# Minibinder design against a Bacillota HNH endonuclease

Target, an HNH endonuclease from Bacillota (possibly a single domain): MENPLHGETTEYNDNRVSLYVGQNGKCSITGEQLQISNMETHHKVSRKDGGKDEYKNLTLIILDIHKLIHAVTEEVVQKYMNKVRKFIDAKNLIKLNKLRNLVGNCELYID

Starting design, an 88-residue minibinder: SLLEEIYKALKDKKMGKFLKKIAKPLLEKDKDAVEKIEDIVMEIVDEEPKQAKEIKNLTRKLTKMAKNPEQFPKLKSIFKKMLQSLPQ

This is the structural model for those sequences.
């Protein structure tokens, strides 16, 4: 029986590898290439809200999208949206807003 | 109204503590103020998940009010009084 209080679980690390392969090494929102310097593993439902490390609850994204998922103020939203704007069409905005809704943030809109 | 939301939050012990923590960056309006507020909010919502949505919504409204030159003096006055009267 593994110790659940010792760092990252084997399930978590196995699923991160599977996600990387399944996403073709690309951000699930923007489609941009994931690199070690910009890759984030995001829990769709946070661990504190009861989210688990299962494959369905994880996704790989770039840092700017991770910031955009959690952004609360209009200024921070605009800062990171400006960085990724060219990759955010209507389809990707829907994906982003689903992730934002899951962490309790309001939806974003593109004029 | 936002002013009514602020008044209500000042009466709640946990919301009052949150407002005290963001007061300085909110009123100083330096270049990085909003990022500092975001970091504070994320720490607080992790500690108080039941109030997370209320905290996030109020943060968004307060930072918007702080940018409005007609509303900022009212916000500043409310927060100055709050900081003078709240326990540490």
């Amino acid at each position: 029986m593994e110790n659940p209080l010792h760092g990252e679980t084997t399930e978590y690390n196995d699923n991160r590898v599977s996600l990387y392969v399944g996403q073709n090494g690309k951000c699930s929102i923007t489609g941009e290439q994931l690199q070690i310097s910009n890759m984030e593993t995001h829990h769709k439902v946070s661990r504190k809200d009861g989210g688990k490390d299962e494959y369905k609850n994880l996704t790989l994204i770039i840092l700017d999208i991770h910031k955009l998922i959690h952004a609360v103020t209009e200024e921070v939203v605009q800062k990171y949206m400006n960085k990724v704007r060219k990759f955010i069409d209507a389809k990707n905005l829907i994906k982003l807003n689903k992730l934002r809704n899951l962490v309790g943030n309001c939806e974003l809109y593109i004029d | 109204s936002l002013l009514e939301e602020i008044y209500k939050a000042l009466k709640d012990k946990k919301m009052g503590k949150f407002l005290k923590k963001i007061a300085k960056p909110l009123l100083e309006k330096d270049k990085d103020a909003v990022e500092k507020i975001e970091d504070i909010v994320m720490e607080i919502v992790d500690e108080e998940p039941k109030q997370a949505k209320e905290i996030k919504n109020l943060t968004r409204k307060l930072t918007k009010m702080a940018k409005n030159p007609e509303q900022f003096p009212k916000l500043k006055s409310i927060f100055k009084k709050m900081l003078q009267s709240l326990p540490q």

The site centred on the target's Ala71–Val72–Thr73 loop and the following helix, which carries Glu74, Glu75, Val76 and Lys79. The binder approached it with helices 3 and 4. Binder Glu38 hydrogen-bonded to the central loop, while binder Glu35, Lys64 and Lys67 formed salt bridges with target Lys79, Glu74 and Glu75, respectively. Binder Lys56 reached a second target loop at Val103 and Asn105, and binder Asp46 lay against target Lys48.

All structures and binding outcomes here were computed, and none was measured. Each mutant was built from the best design so far and compared with it.

1. Val34Thr improved predicted binding. On binder helix 3, valine had rested against target Thr73 and Glu75. Threonine, similar in shape but bearing a hydroxyl, kept both contacts and added a hydrogen bond to Glu75, which probably suited this polar spot. Elsewhere, binder Glu35 and Asp39 gained salt bridges to target Lys67 and Glu35 met target Tyr80, while binder Thr59 and Lys64 lost a contact and a salt bridge, respectively. This became the best design so far.

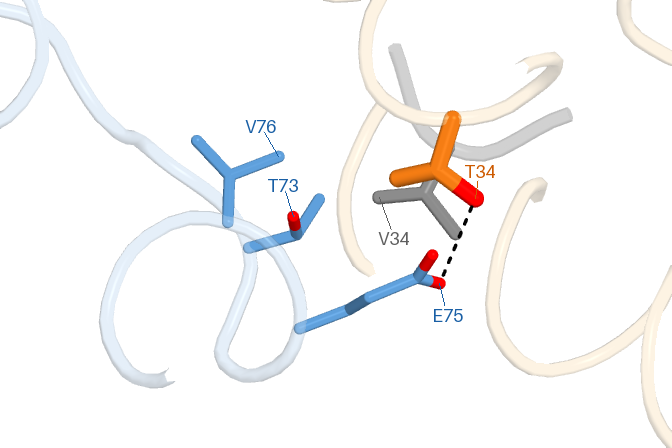
Val34Thr beside target Thr73, Glu75 and Val76, with the old side chain gray, the new one orange and target residues blue. Here and below, any dashes link polar atoms that lie close in one sampled model; only those that persist from model to model count as bonds in the text.

2. Asp46His sharply reduced predicted binding. The helix 3 aspartate had only grazed target Ser46 and Lys48, yet with histidine the complex could not be modelled reliably. Losing a negative charge near a lysine may have contributed, but such light contacts do not explain so large a drop.

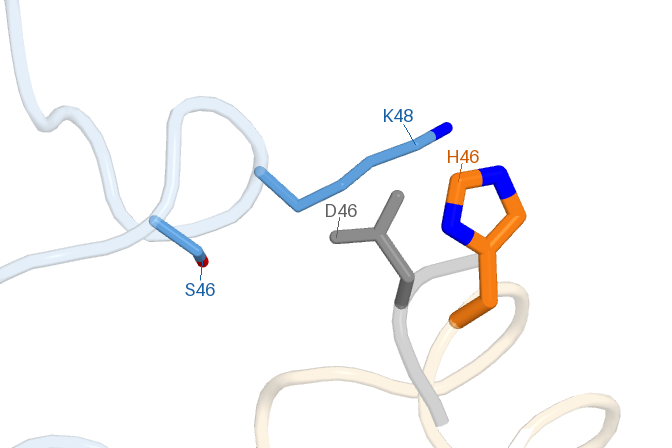
Asp46His with target Ser46 and Lys48.

3. With Thr63Phe, predicted binding fell steeply. Threonine on binder helix 4 had made marginal contact with target Thr73, and the mutant had no dependable binding arrangement. There may have been too little room for an aromatic ring beside the central loop.

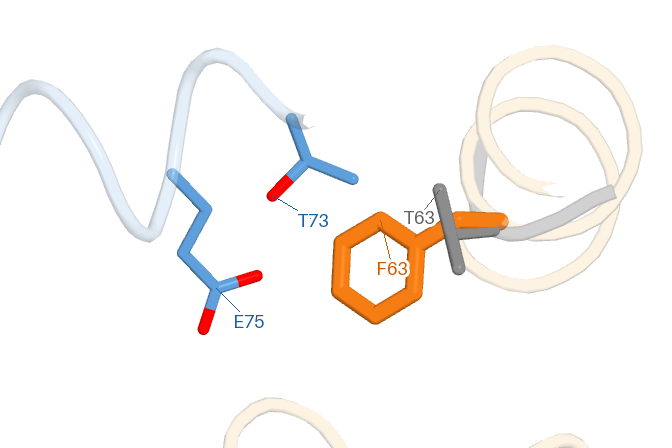
Thr63Phe laid onto the earlier design's pose, with target Thr73 and Glu75.

4. Glu47Lys reduced predicted binding. The glutamate on binder helix 3 had brushed target Lys48, whereas lysine made no consistent contact with the target. The charge reversal probably turned a loose attraction into repulsion.

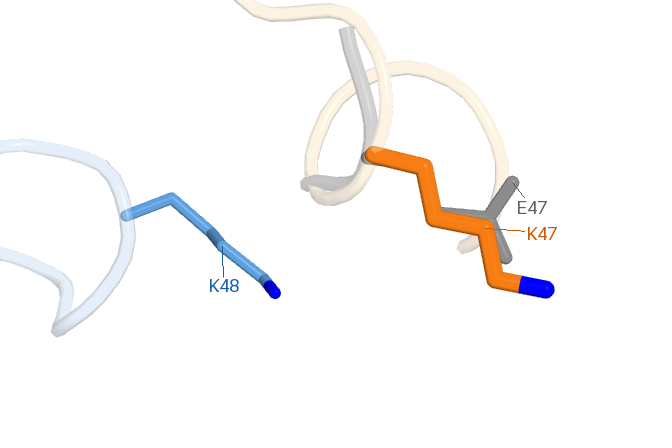
Glu47Lys near target Lys48.

5. Predicted binding was greatly reduced by Glu35Asn. This helix 3 glutamate had formed salt bridges with target Lys67 and Lys79, and had both touched and hydrogen-bonded to target Tyr80. Asparagine is shorter and neutral, so it could not supply those salt bridges, and no trustworthy complex emerged.

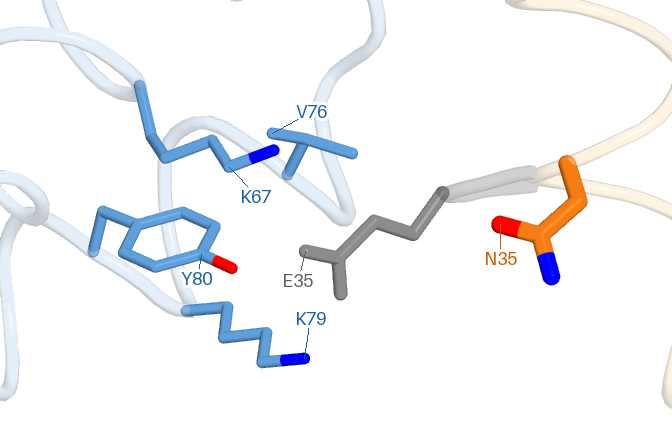
Glu35Asn with target Lys67, Val76, Lys79 and Tyr80.

6. Glu38Thr caused a large reduction in predicted binding. Glu38, on binder helix 3, had lain against target Ala71, Val72, Thr73 and Val76, hydrogen-bonding to the backbone of Val72 and Thr73 and to the Thr73 side chain. With threonine, the binder's placement became uncertain. A lone hydroxyl probably could not stand in for a carboxylate, whose two oxygens can accept several hydrogen bonds at once.

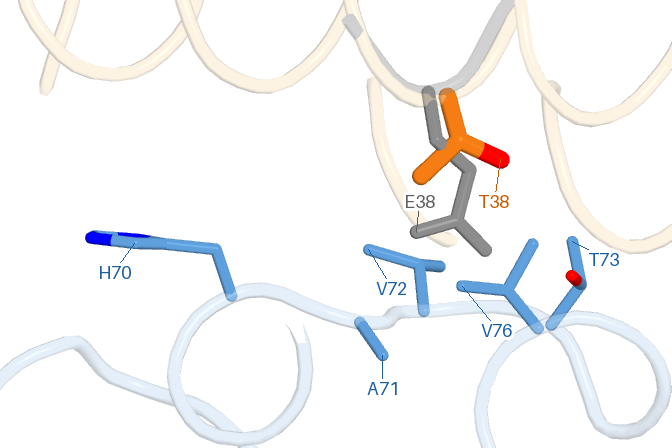
Glu38Thr laid onto the earlier design's pose, with target His70, Ala71, Val72, Thr73 and Val76.

7. Glu35Gln left predicted binding much reduced, with no reliable model of the complex. Glutamine retains glutamate's length and can still hydrogen-bond, but lacks its charge. Taken with the asparagine mutant, this suggested that the negative charge between target Lys67 and Lys79 was the feature that mattered.

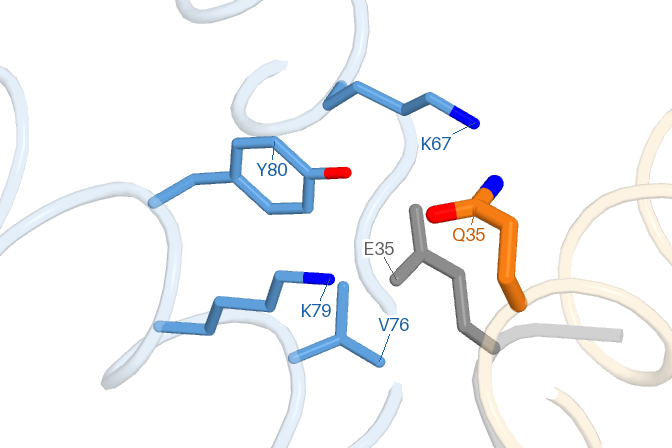
Glu35Gln laid onto the earlier design's pose, with target Lys67, Val76, Lys79 and Tyr80.

8. For Pro49Lys, predicted binding was reduced. Proline, at the start of binder helix 4, had only skimmed target Asp49. Lysine formed a salt bridge with that aspartate, hydrogen-bonded to the backbone of target Lys48 and lay against both, while binder Met42 lost contact with target His66. The added contacts do not account for the decline. Proline's rigidity may have helped to set the start of the helix, and exposed salt bridges often contribute little.

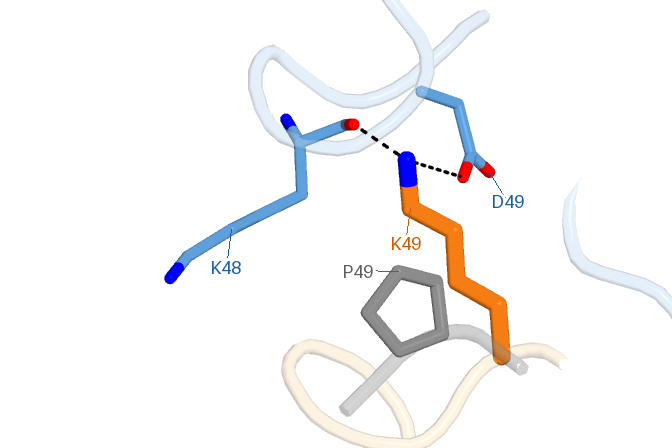
Pro49Lys with target Lys48 and Asp49.

9. Thr34Gln markedly reduced predicted binding. Threonine's contacts with target Thr73 and Glu75, including the hydrogen bond, gave way to an uncertain complex. Glutamine can also donate hydrogen bonds, so polarity alone seemed insufficient. The compact, branched shape shared by valine and threonine probably fitted better than a long, flexible chain.

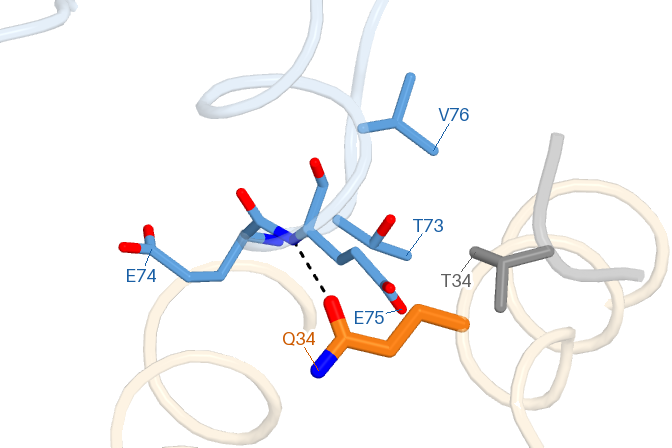
Thr34Gln with target Thr73, Glu74, Glu75 and Val76.

10. Predicted binding dropped heavily with Lys56Leu. From binder helix 4, lysine had lain against target Val72 and hydrogen-bonded to target Asn105 and the Val103 backbone. The leucine mutant could not be placed with confidence. Leucine offers a nonpolar surface, but its shorter reach and lack of a polar tip probably left it unable to link the two target loops.

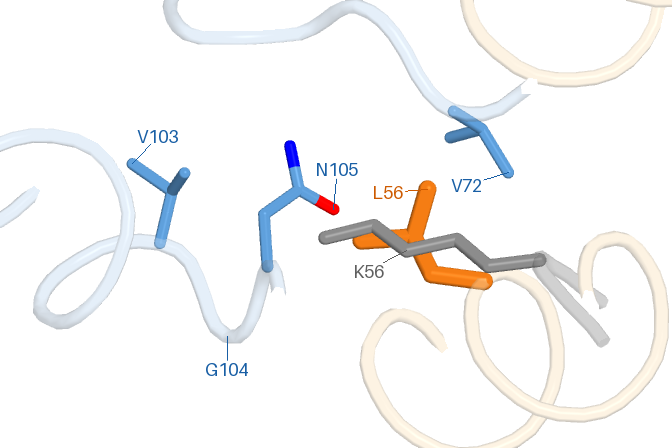
Lys56Leu with target Val72, Val103, Gly104 and Asn105.

11. Lys67Arg reduced predicted binding. At this position on binder helix 4, arginine kept lysine's salt bridge to target Glu75. Elsewhere, binder Asp46 gained a salt bridge to target Lys48, but binder Glu35 and Asp39 lost theirs to the target's own Lys67, and Glu35 no longer rested on target Tyr80. The bulkier side chain may have shifted the binder enough to weaken that acidic patch's grip.

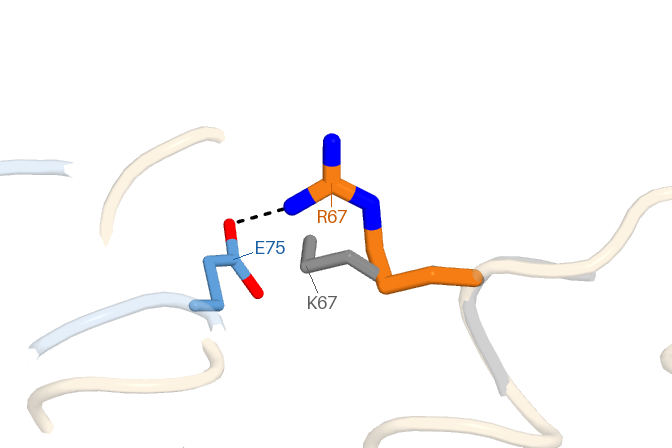
Lys67Arg with target Glu75, the old binder laid onto the new pose.

12. Glu38Ile gave a severe reduction in predicted binding, and no convincing complex. Isoleucine could in principle pack against target Val72 and Val76, but its side chain cannot accept the hydrogen bonds that glutamate took from the central loop. Nonpolar contact apparently could not compensate.

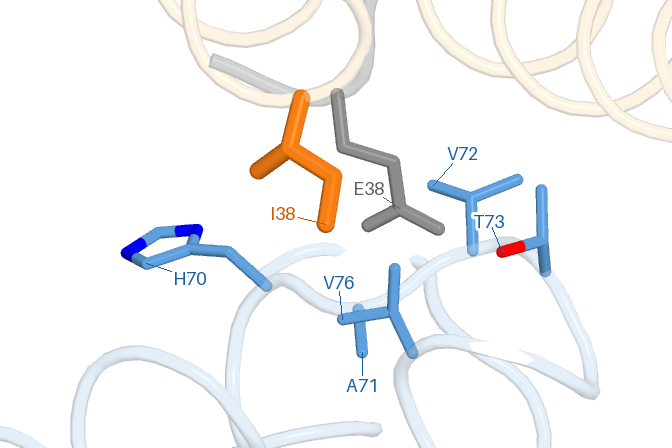
Glu38Ile laid onto the earlier design's pose, with target His70, Ala71, Val72, Thr73 and Val76.

13. With Asp46Leu, predicted binding was reduced. Leucine grazed target Ser46 and Lys48 just as aspartate had, so the contacts alone gave no explanation. Both replacements at this position removed a negative charge, suggesting that a longer-range attraction to Lys48 was useful.

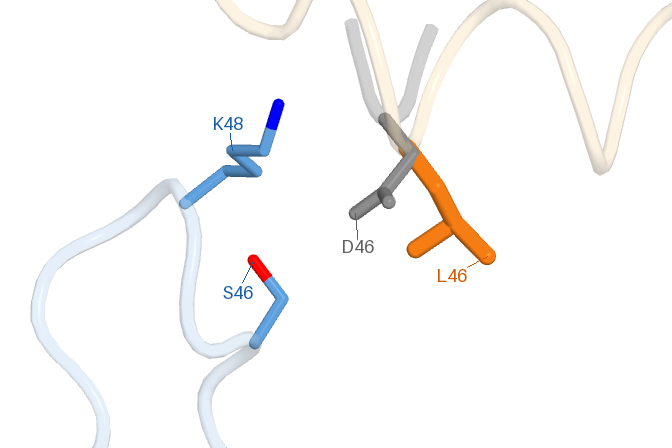
Asp46Leu with target Ser46 and Lys48.

14. Glu38Ala greatly reduced predicted binding, leaving the binder's position unresolved. Alanine favors helices and is too small to be likely to clash. The loss therefore pointed to the missing glutamate interactions with target Val72, Thr73 and their neighbors, consistent with the threonine and isoleucine mutants.

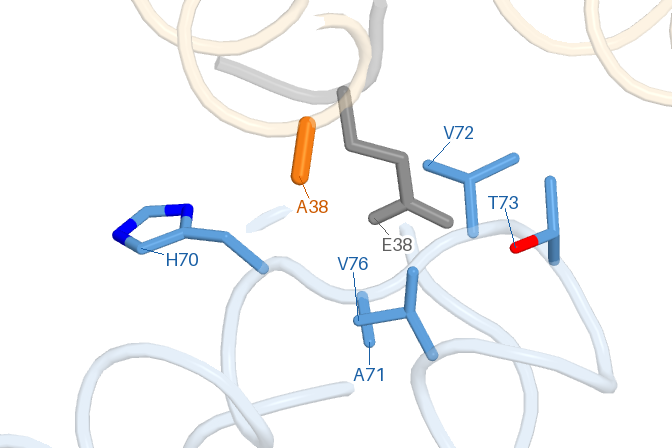
Glu38Ala laid onto the earlier design's pose, with target His70, Ala71, Val72, Thr73 and Val76.

15. Predicted binding was improved by Lys56Tyr. Lysine's hydrogen bonds to target Val103 and Asn105 disappeared, but tyrosine lay against target His70, Val72, Val103, Gly104 and Asn105 and hydrogen-bonded to His70. Binder Pro49 and Thr59 also settled against target Asp49 and Val72, respectively. Unlike leucine, tyrosine combines reach with a polar tip, and its broad ring probably filled the space between the loops better than lysine. The replacement joined Val34Thr in the best design so far.

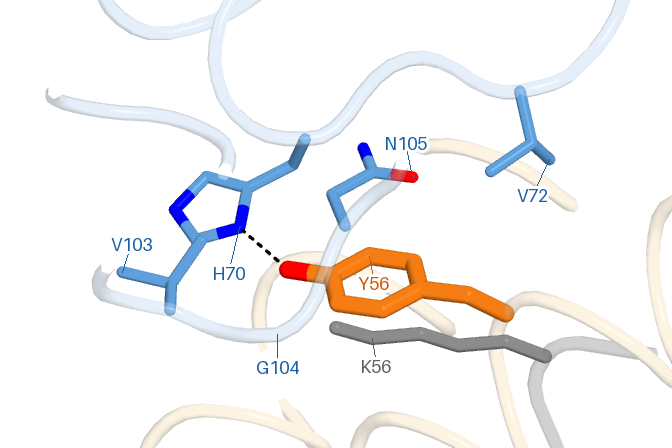
Lys56Tyr with target His70, Val72, Val103, Gly104 and Asn105.

16. Glu38Asp improved predicted binding. Aspartate preserved the hydrogen bonds to the backbone of target Val72 and Thr73 and to the Thr73 side chain, and it packed on Thr73 in place of Ala71. Binder Ile37 and Val41 gained contacts with target Thr73 and Val72, respectively, and binder Lys67 gained a salt bridge to target Glu74. Binder Thr34 lost its hydrogen bond to target Glu75, and binder Met42 left target His66. Keeping the carboxylate on a shorter chain probably drew helix 3 closer to the loop. This mutant became the best design so far.

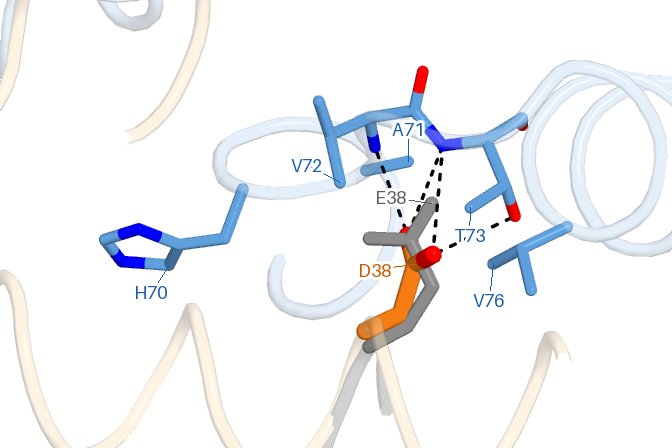
Glu38Asp with target His70, Ala71, Val72, Thr73 and Val76.

17. Met42Glu left predicted binding essentially unchanged. On binder helix 3, glutamate kept methionine's contact with target His70 and added a salt bridge to target Lys67. However, binder Glu35 lost its packing on target Tyr80, and binder Tyr56 lost its packing on His70. Gains and losses may have cancelled, and the replacement was not carried forward.

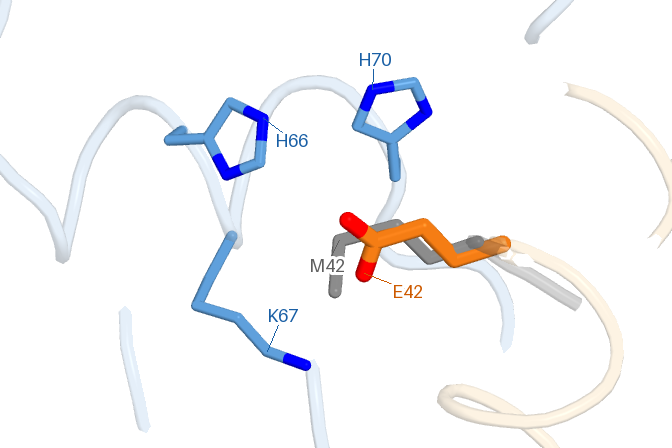
Met42Glu with target His66, Lys67 and His70.

18. Predicted binding was strongly reduced by Ile37His. The helix 3 isoleucine had rested on target Thr73, whereas histidine only brushed Val72 and Thr73. Binder Val41 and Tyr56 lost their packing on target Val72 and His70, respectively. Binder Asp38 gained contact with target Ala71, and binder Arg60 no longer lay near the like charge of target Arg100, but these changes did not compensate. The polar ring probably disturbed the close fit around the loop.

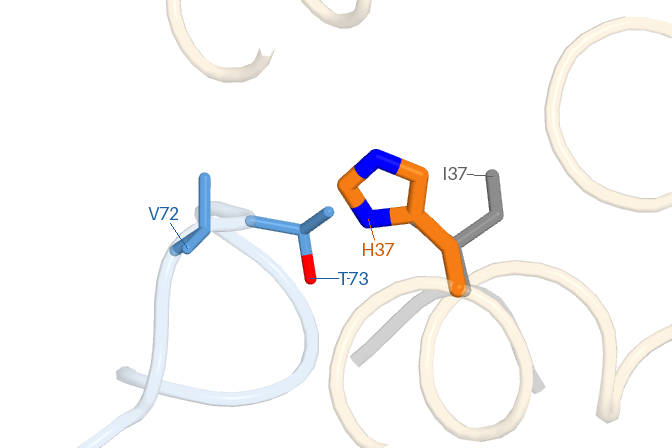
Ile37His with target Val72 and Thr73.

The best design overall was Val34Thr/Glu38Asp/Lys56Tyr, with a confidently modelled interface and predicted binding greatly improved over the start.

Final sequence: SLLEEIYKALKDKKMGKFLKKIAKPLLEKDKDATEKIDDIVMEIVDEEPKQAKEIYNLTRKLTKMAKNPEQFPKLKSIFKKMLQSLPQ

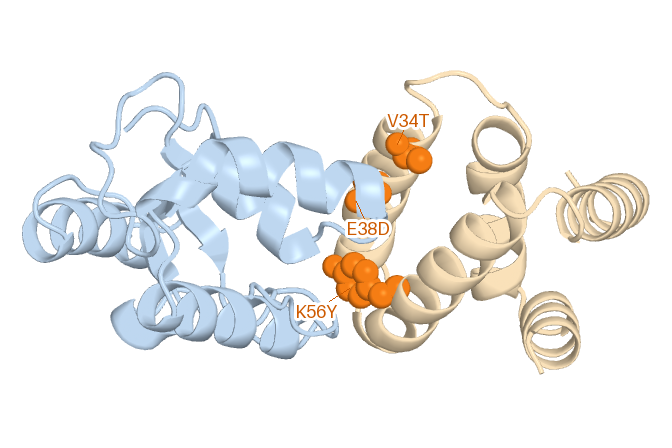
The final complex, with the target pale blue, the binder pale orange and side chains that differ from the start as orange spheres.

## What the target wants from a binder

The predictions favored a carboxylate at binder position 38 to accept hydrogen bonds from the target's Val72–Thr73 loop, with aspartate preferred to glutamate. Around it they favored branched side chains: threonine at 34, isoleucine at 37 and threonine at 63. Position 56 did best with tyrosine, spanning target His70, Val72 and the Val103–Asn105 loop.

Charge complementarity appeared to support this core. The models favored glutamate at binder position 35 between target Lys67 and Lys79, acidic residues at 46 and 47 near target Lys48, and lysine over arginine at 67, facing target Glu74 and Glu75. Proline was preferred to lysine at 49, while 42 accepted methionine or glutamate.

The predictions argued against removing the negative charge at binder positions 35, 38, 46 or 47, placing rings at 37 or 63, lengthening 34 to glutamine, or using leucine at 56. An extra salt bridge at 42 or 49 brought no predicted benefit, so a new contact was best judged together with its effects on the rest of the interface.